# A nanobody against an HD/PDEase domain-containing protein

The starting design is a nanobody set against a mostly helical surface near the C-terminus of its target, an HD/PDEase domain-containing protein from Pseudomonadota. All structures and binding effects described here are predicted by computation, not measured.

Target: MLNRKSTSNDGMVLDALLYAHELHKGQVRKGSNLPYINHPVAVSYLVAQYKRSKHLADLITAALLHDLVEDTTATLVDIEKRFSPMVAGLVHELTSDRNEIERLGKLAYLQQKFLKLSKYALVIKLADRLHNVSDQPTEQTLADTLILMNYLEQHRELTRTQEQLVDQIVKTCFRKQSPQVDA

Starting nanobody: QVQLQESGGGLVQAGGSLRLSCTASGRTQFIIVMGWFRQAPGKDREFVAAIYWRSGSTDNAGSVKGRFTISRDNAKNTVYLQMNSLKPEDTAVYYCAAQELENKDPDYPKTYWGQGTQVTVSS

Predicted starting complex, target first:
Amino acid sequence: MLNRKSTSNDGMVLDALLYAHELHKGQVRKGSNLPYINHPVAVSYLVAQYKRSKHLADLITAALLHDLVEDTTATLVDIEKRFSPMVAGLVHELTSDRNEIERLGKLAYLQQKFLKLSKYALVIKLADRLHNVSDQPTEQTLADTLILMNYLEQHRELTRTQEQLVDQIVKTCFRKQSPQVDA
Amino acid sequence: QVQLQESGGGLVQAGGSLRLSCTASGRTQFIIVMGWFRQAPGKDREFVAAIYWRSGSTDNAGSVKGRFTISRDNAKNTVYLQMNSLKPEDTAVYYCAAQELENKDPDYPKTYWGQGTQVTVSS
Repeated sequence: MLNRKSTSNDGMVLDALLYAHELHKGQVRKGSNLPYINHPVAVSYLVAQYKRSKHLADLITAALLHDLVEDTTATLVDIEKRFSPMVAGLVHELTSDRNEIERLGKLAYLQQKFLKLSKYALVIKLADRLHNVSDQPTEQTLADTLILMNYLEQHRELTRTQEQLVDQIVKTCFRKQSPQVDA
Repeated sequence: QVQLQESGGGLVQAGGSLRLSCTASGRTQFIIVMGWFRQAPGKDREFVAAIYWRSGSTDNAGSVKGRFTISRDNAKNTVYLQMNSLKPEDTAVYYCAAQELENKDPDYPKTYWGQGTQVTVSS
């Protein structure tokens, strides 16, 4: 039984994990075919590793839930009721706009999104990107990510945590380099 | 085009030290990172160390942390790998790599590779 929103921060994070696990049940991660829940769990861990904040529990919770509206039947209304307006707002920011992706193309869409995200949502999105380049990335993912990080640094002032995540993303992209077998 | 020239490899006894150098020449203004990879016989090429060009921050593989130090000389477009406390397991061909990113050029990012320099650590 999940607790109400007046529970401690520890209770909220566990409730979010159980909820995300239920809603992602049966979904698999492309490439590895491991349970999809491994991705939001990894993202939440990265947020916790890099961010200090009195809102840390909200950020970890939003990271655990960040793909629910996009990939499941979950709604922002349900997330707000179960967790908080702050969590629902962050999940809203992190949910892709499929019409804009179709109109702009994915890279241009992400460039604009990285400039618009709130301070906290950007931390979560960068942790999401760090996991994506760490977990069996394609060559295209590595190239697009470098373009995105350079664009972000050129067009937006970053907080200390955001800079640390960008630095780690760029380092991870380089670690993953290999000689091109055939063009 | 960027060309990478490695030097400094050779034969050394376990516990010894070597210093590798890699100099980038040609059009080098868009280099964002330089570093080292290595490939032992029968194994995949693996990351060793890197230095991010503008910030100077460094990254080392866990297997060489505390023993290898990467550094740079911006004036010469050169990176160095100081390799201390060498072990037979460090025997490999060491490859310099440089990555470039130029805004608005669809051919970028690009990664360039050196020819490799052999490091052999005897017991």

Nanobody residues are numbered sequentially, not by an antibody scheme. Binder V33, F37, F47, A50, A97 and Q99 surround target F174. In CDR2, D59 forms a salt bridge with target R175. CDR3 follows the target helix from A143 to Q154, while framework R45 and W113 meet the loop at target P179. Every swap below is in the binder.

## The rim of target F174

The first design is V33->I + D105->Y. V33 rests against target F174, and D105 makes no lasting contact. The pair ranks better and becomes the running best. I33 reaches target V170 and K171 as well, and binder Y52 gains a hydrogen bond to target E153. Since Y105 stays off the target, fuller hydrophobic packing by isoleucine is the likelier cause, though neither swap is tested alone.

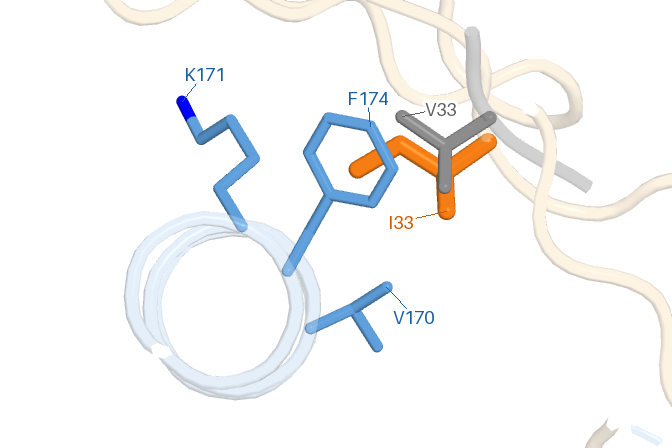
V33->I beside target V170, K171 and F174, with the old side chain gray, the new one orange and target residues blue. Only one of the repeated predictions is pictured each time, with dashes for its possible hydrogen bonds; the description keeps to bonds found in a majority of the models.

I33->P + A97->R changes two residues that touch target F174. It ranks far worse. P33 gives up target V170 and K171, and although R97 hydrogen-bonds to target Q177, binder N103 loses its bonds to the helix. Proline may distort the strand, or arginine may crowd the pocket.

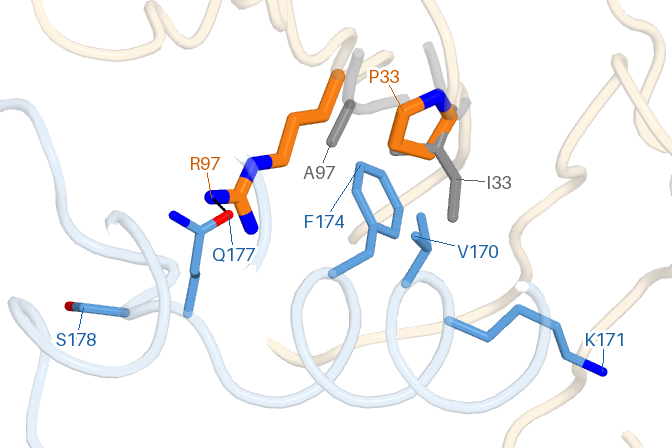
I33->P + A97->R with target V170, K171, F174 and Q177.

## The polar edges

In D59->W + N103->H, the aspartate leaving pairs with target R175, and the asparagine bonds to target N150 and Q154. The ranking is far worse. W59 lies against target D167 and K171 without the salt bridge, binder S57 loses its bond to K171, and H103 keeps only Q154. Added bulk seems a poor trade for these polar links.

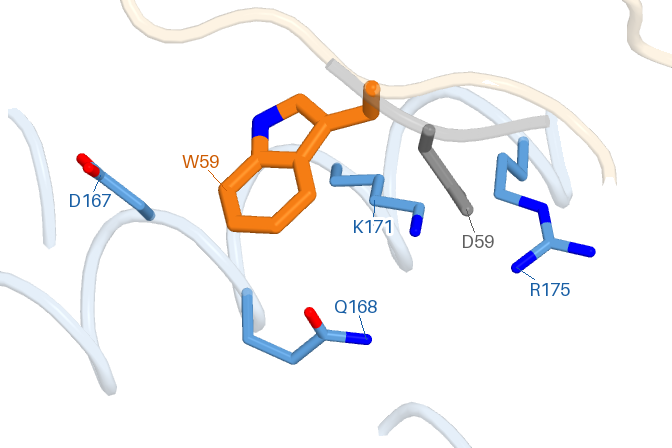
D59->W with target D167, K171 and R175.

R54->Q + Y108->V replaces an arginine salt-bridged to target E153 and a tyrosine that grazes target Q140 and I147. This design also ranks far worse. Q54 only brushes E153, and V108 falls out of contact. Losing a positive charge beside the glutamate may matter, as may losing the aromatic ring.

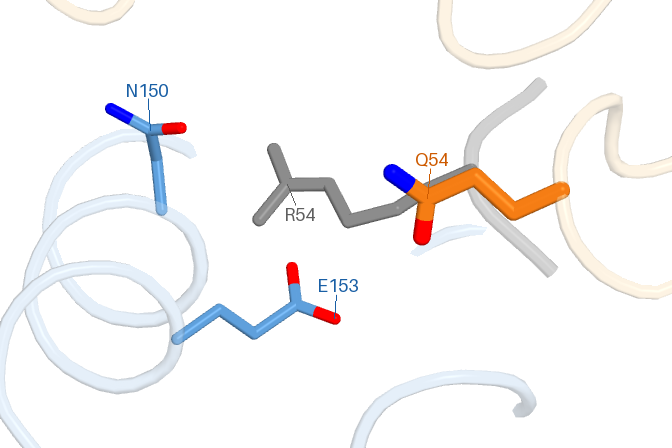
R54->Q near target N150 and E153.

## CDR3 and its neighbors

A97->V + L101->N alters the alanine against target F174 and the leucine against target I147 and N150. The result ranks far worse. V97 still touches F174, and N101 forms hydrogen bonds with target L146 and N150 but leaves I147. Valine may be too bulky here, or the new bonds may not repay the lost packing.

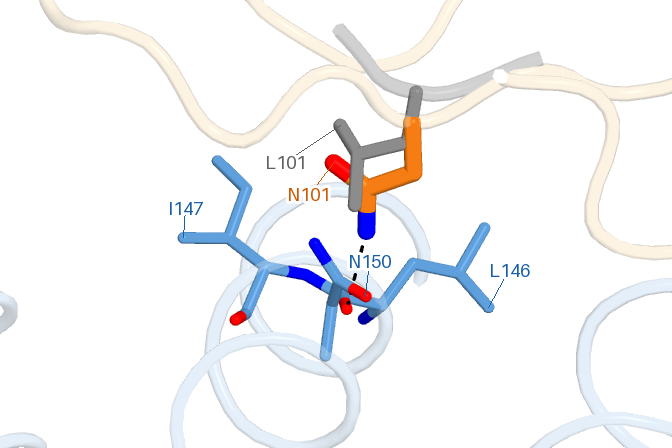
L101->N with target L146, I147 and N150.

Next is S55->N + Q99->E. S55 hydrogen-bonds to target D167, and Q99 lies against target L146 and F174. The design ranks worse. N55 preserves its bond, but E99 lets go of F174, and binder S57 loses target K171. A carboxylate is plausibly unwelcome among these hydrophobic side chains.

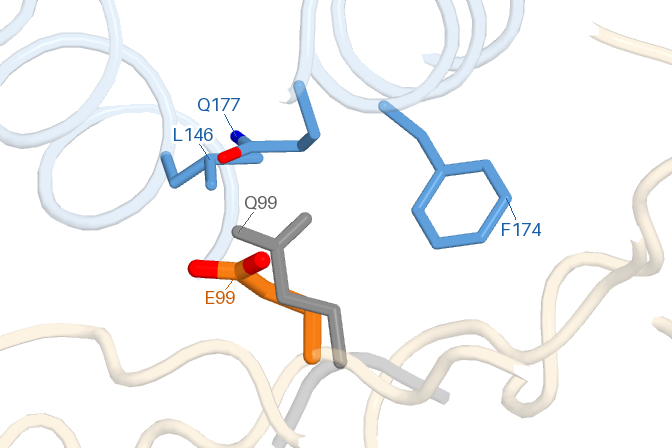
Q99->E among target L146, F174 and Q177.

R54->K + Q99->V revisits the partner of target E153 and the glutamine beside target L146 and F174. It ranks better, and both swaps join the running best. K54 touches E153 without a salt bridge, so that bridge appears dispensable. V99 meets target F174 and Q177, while binder F37 and W113 also gain contact with Q177. A compact nonpolar residue may let this side of the interface close up, though lysine could share the credit.

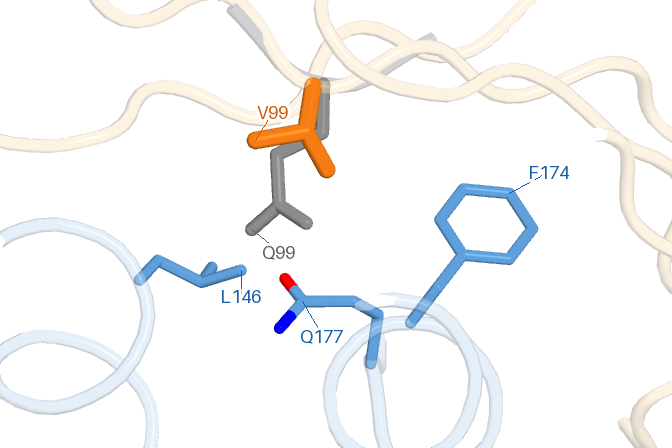
Q99->V with target L146, F174 and Q177.

With T58->L + L101->E, the residues replaced are a threonine whose backbone bonds to target K171 and a leucine spanning target L146, I147 and N150. The ranking is about the same, so neither is kept. L58 retains the bond, which needs no particular side chain. E101 still contacts I147 and adds a backbone bond to N150, suggesting that reach matters more here than strict hydrophobicity.

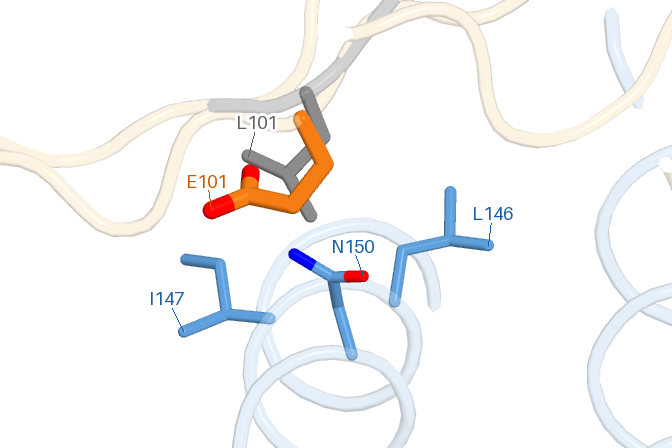
L101->E beside target L146, I147 and N150.

## The target helix from D167 to R175

I33->L + Y52->W exchanges the isoleucine touching target V170, K171 and F174, and the tyrosine that bonds to target E153 while resting on D167 and V170. It ranks far worse. L33 misses K171, and W52 keeps its packing but loses the E153 bond, probably because it lacks tyrosine's hydroxyl.

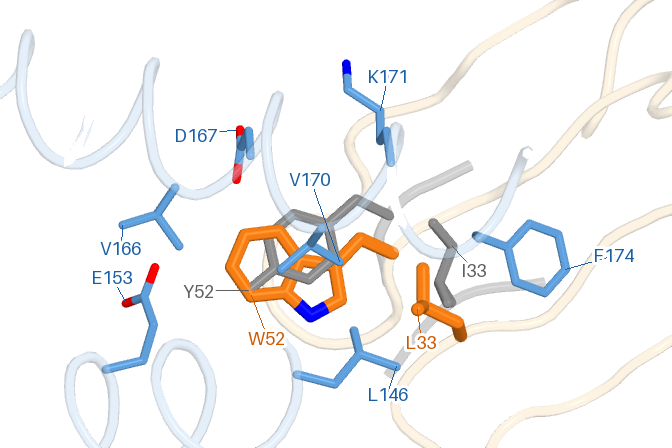
I33->L + Y52->W with target E153, D167, V170, K171 and F174.

I33->L + S55->T pairs the same leucine swap with a change to the serine bonded to target D167. This ranks level with the running best and is set aside. L33 again misses target K171, while T55 keeps the bond and adds packing on D167. Leucine thus looks tolerable, which points to W52 as the main liability in the previous design.

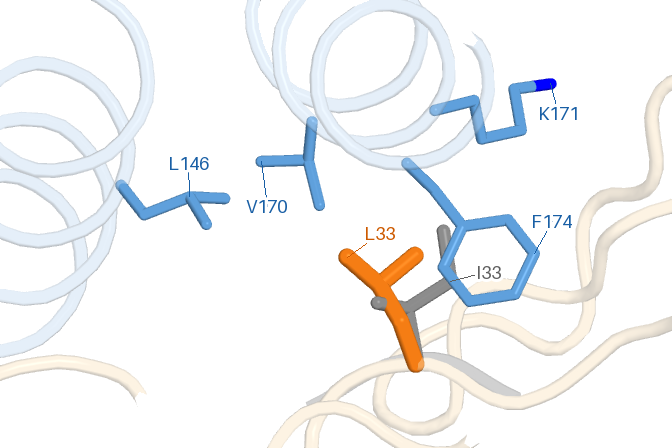
I33->L with target V170, K171 and F174.

In I33->F + Y108->L, the isoleucine over target V170, K171 and F174 goes, along with a tyrosine now touching target A143. The combination ranks worse. F33 keeps the same partners, but binder Y52 slips off target D167, and L108 merely skims target I147. Crowding by the new ring or loss of the A143 contact could be responsible.

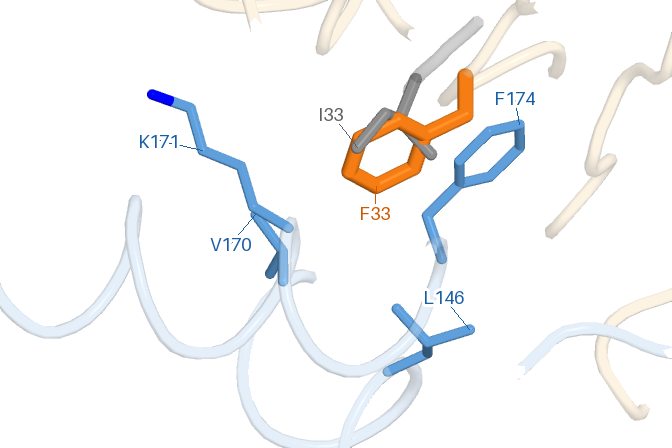
I33->F against target V170, K171 and F174.

S55->Y + E102->Q replaces the serine bonded to target D167 and a glutamate with no regular partner. The ranking hardly moves, and the running best stands. Y55 bonds to target E153 and lies along E163 and D167, while Q102 brushes target N150. The extra contacts bring no predicted gain, perhaps because this edge is exposed to solvent.

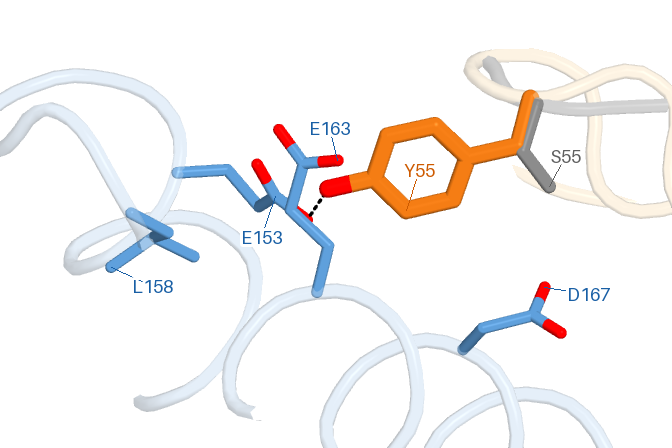
S55->Y with target E153, E163 and D167.

I33->F + E102->D again replaces the isoleucine on target V170, K171 and F174, this time also shortening the unengaged glutamate. It ranks worse. F33 holds those contacts, D102 stays clear of the target, and binder Y52 once more leaves target D167. The repetition suggests that phenylalanine displaces its neighbor.

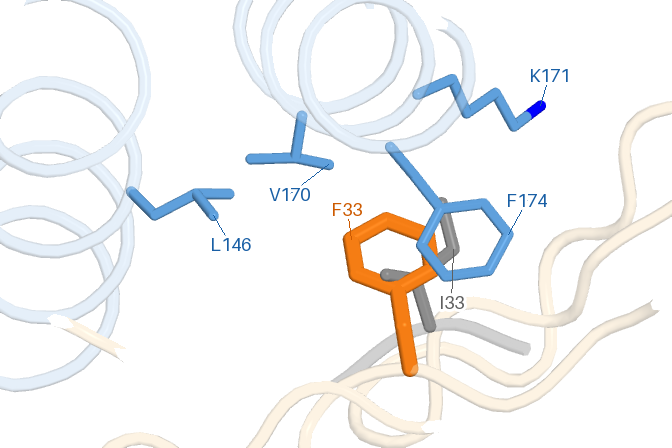
I33->F beside target V170, K171 and F174.

I32->L + S57->K changes an isoleucine that skirts target L146 and N150 and a serine that bonds to both target D167 and K171. Here the ranking is far worse. L32 remains marginal. K57 forms a salt bridge with D167 but forfeits K171, and binder I33 loses K171 too. A long cation probably fits badly beside the target's own lysine, where a small hydroxyl serves both partners.

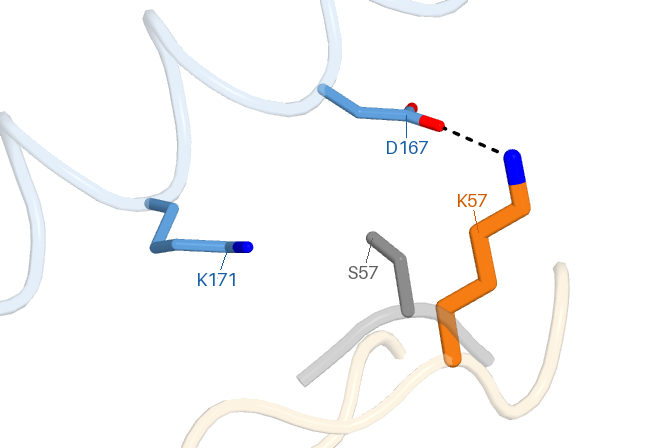
S57->K with target D167 and K171.

S55->K + A98->Y replaces the serine on target D167 and an alanine at the fringe of target F174. It ranks about even and is not carried forward. K55 trades the D167 bond for a salt bridge to target E163, and Y98 scarcely engages F174. The acidic patch seems to offer interchangeable partners.

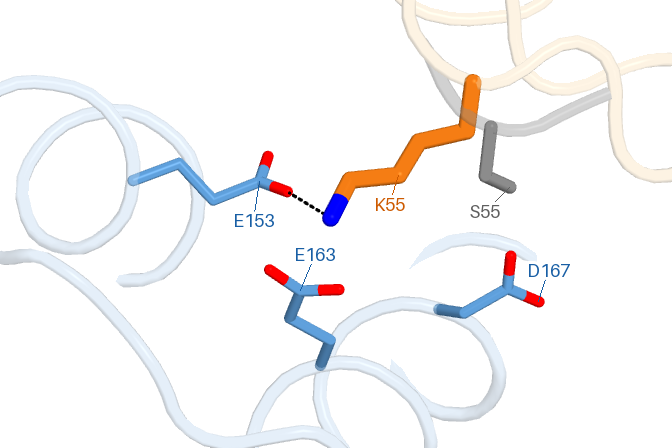
S55->K among target E153, E163 and D167.

I33->M + D59->W swaps the isoleucine against target V170, K171 and F174 and the aspartate paired with target R175. The design ranks far worse. M33 drops K171, and W59 touches V170 and K171 but abandons R175. Binder Y52 and S57 lose their bonds to target E153 and K171, respectively. Both designs containing W59 fare badly, implicating it in disrupting the CDR2 network.

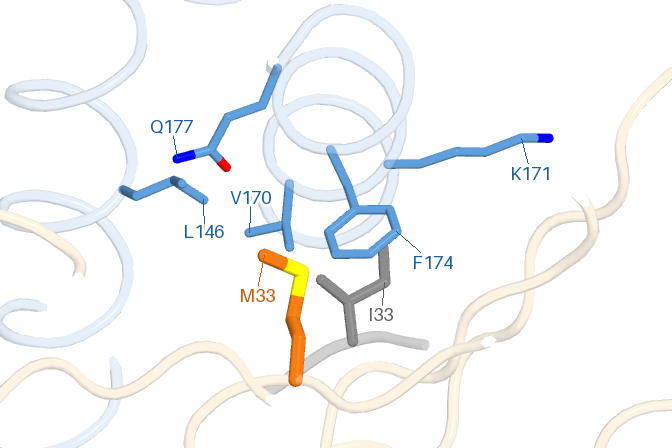
I33->M with target V170, K171 and F174.

## The whole interface

The overall best design carries V33->I + R54->K + Q99->V + D105->Y. It ranks better than the start, and its interface is predicted with confidence.

Final nanobody: QVQLQESGGGLVQAGGSLRLSCTASGRTQFIIIMGWFRQAPGKDREFVAAIYWKSGSTDNAGSVKGRFTISRDNAKNTVYLQMNSLKPEDTAVYYCAAVELENKYPDYPKTYWGQGTQVTVSS

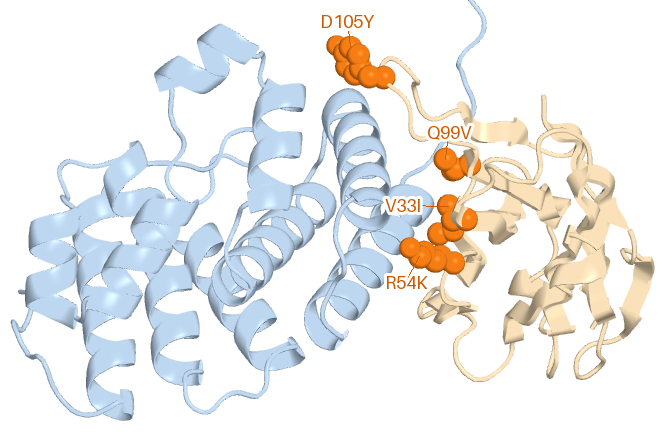
The final complex, with the target pale blue, the binder pale orange and side chains that differ from the start as orange spheres.

The predictions favor a close-fitting nonpolar pocket around target F174: isoleucine or perhaps leucine at binder position 33, valine at 99 and alanine at 97, backed by the unvaried F37, F47 and A50. Binder L101 and P109 cover target L146 and I147, and W113 meets the adjoining loop.

Around this core, they favor specific polar partners: binder Y52 for target E153, a small hydroxyl at 57 for target D167 and K171, and aspartate at 59 for target R175. Lysine or arginine suits binder position 54, while 55 and 58 appear permissive.

The clearest things to avoid are phenylalanine at binder position 33 and tryptophan at 52 or 59. Proline or methionine at 33, lysine at 57, larger residues at 97, glutamate at 99 and aliphatic replacements for Y108 are also suspect, although paired swaps leave the blame uncertain.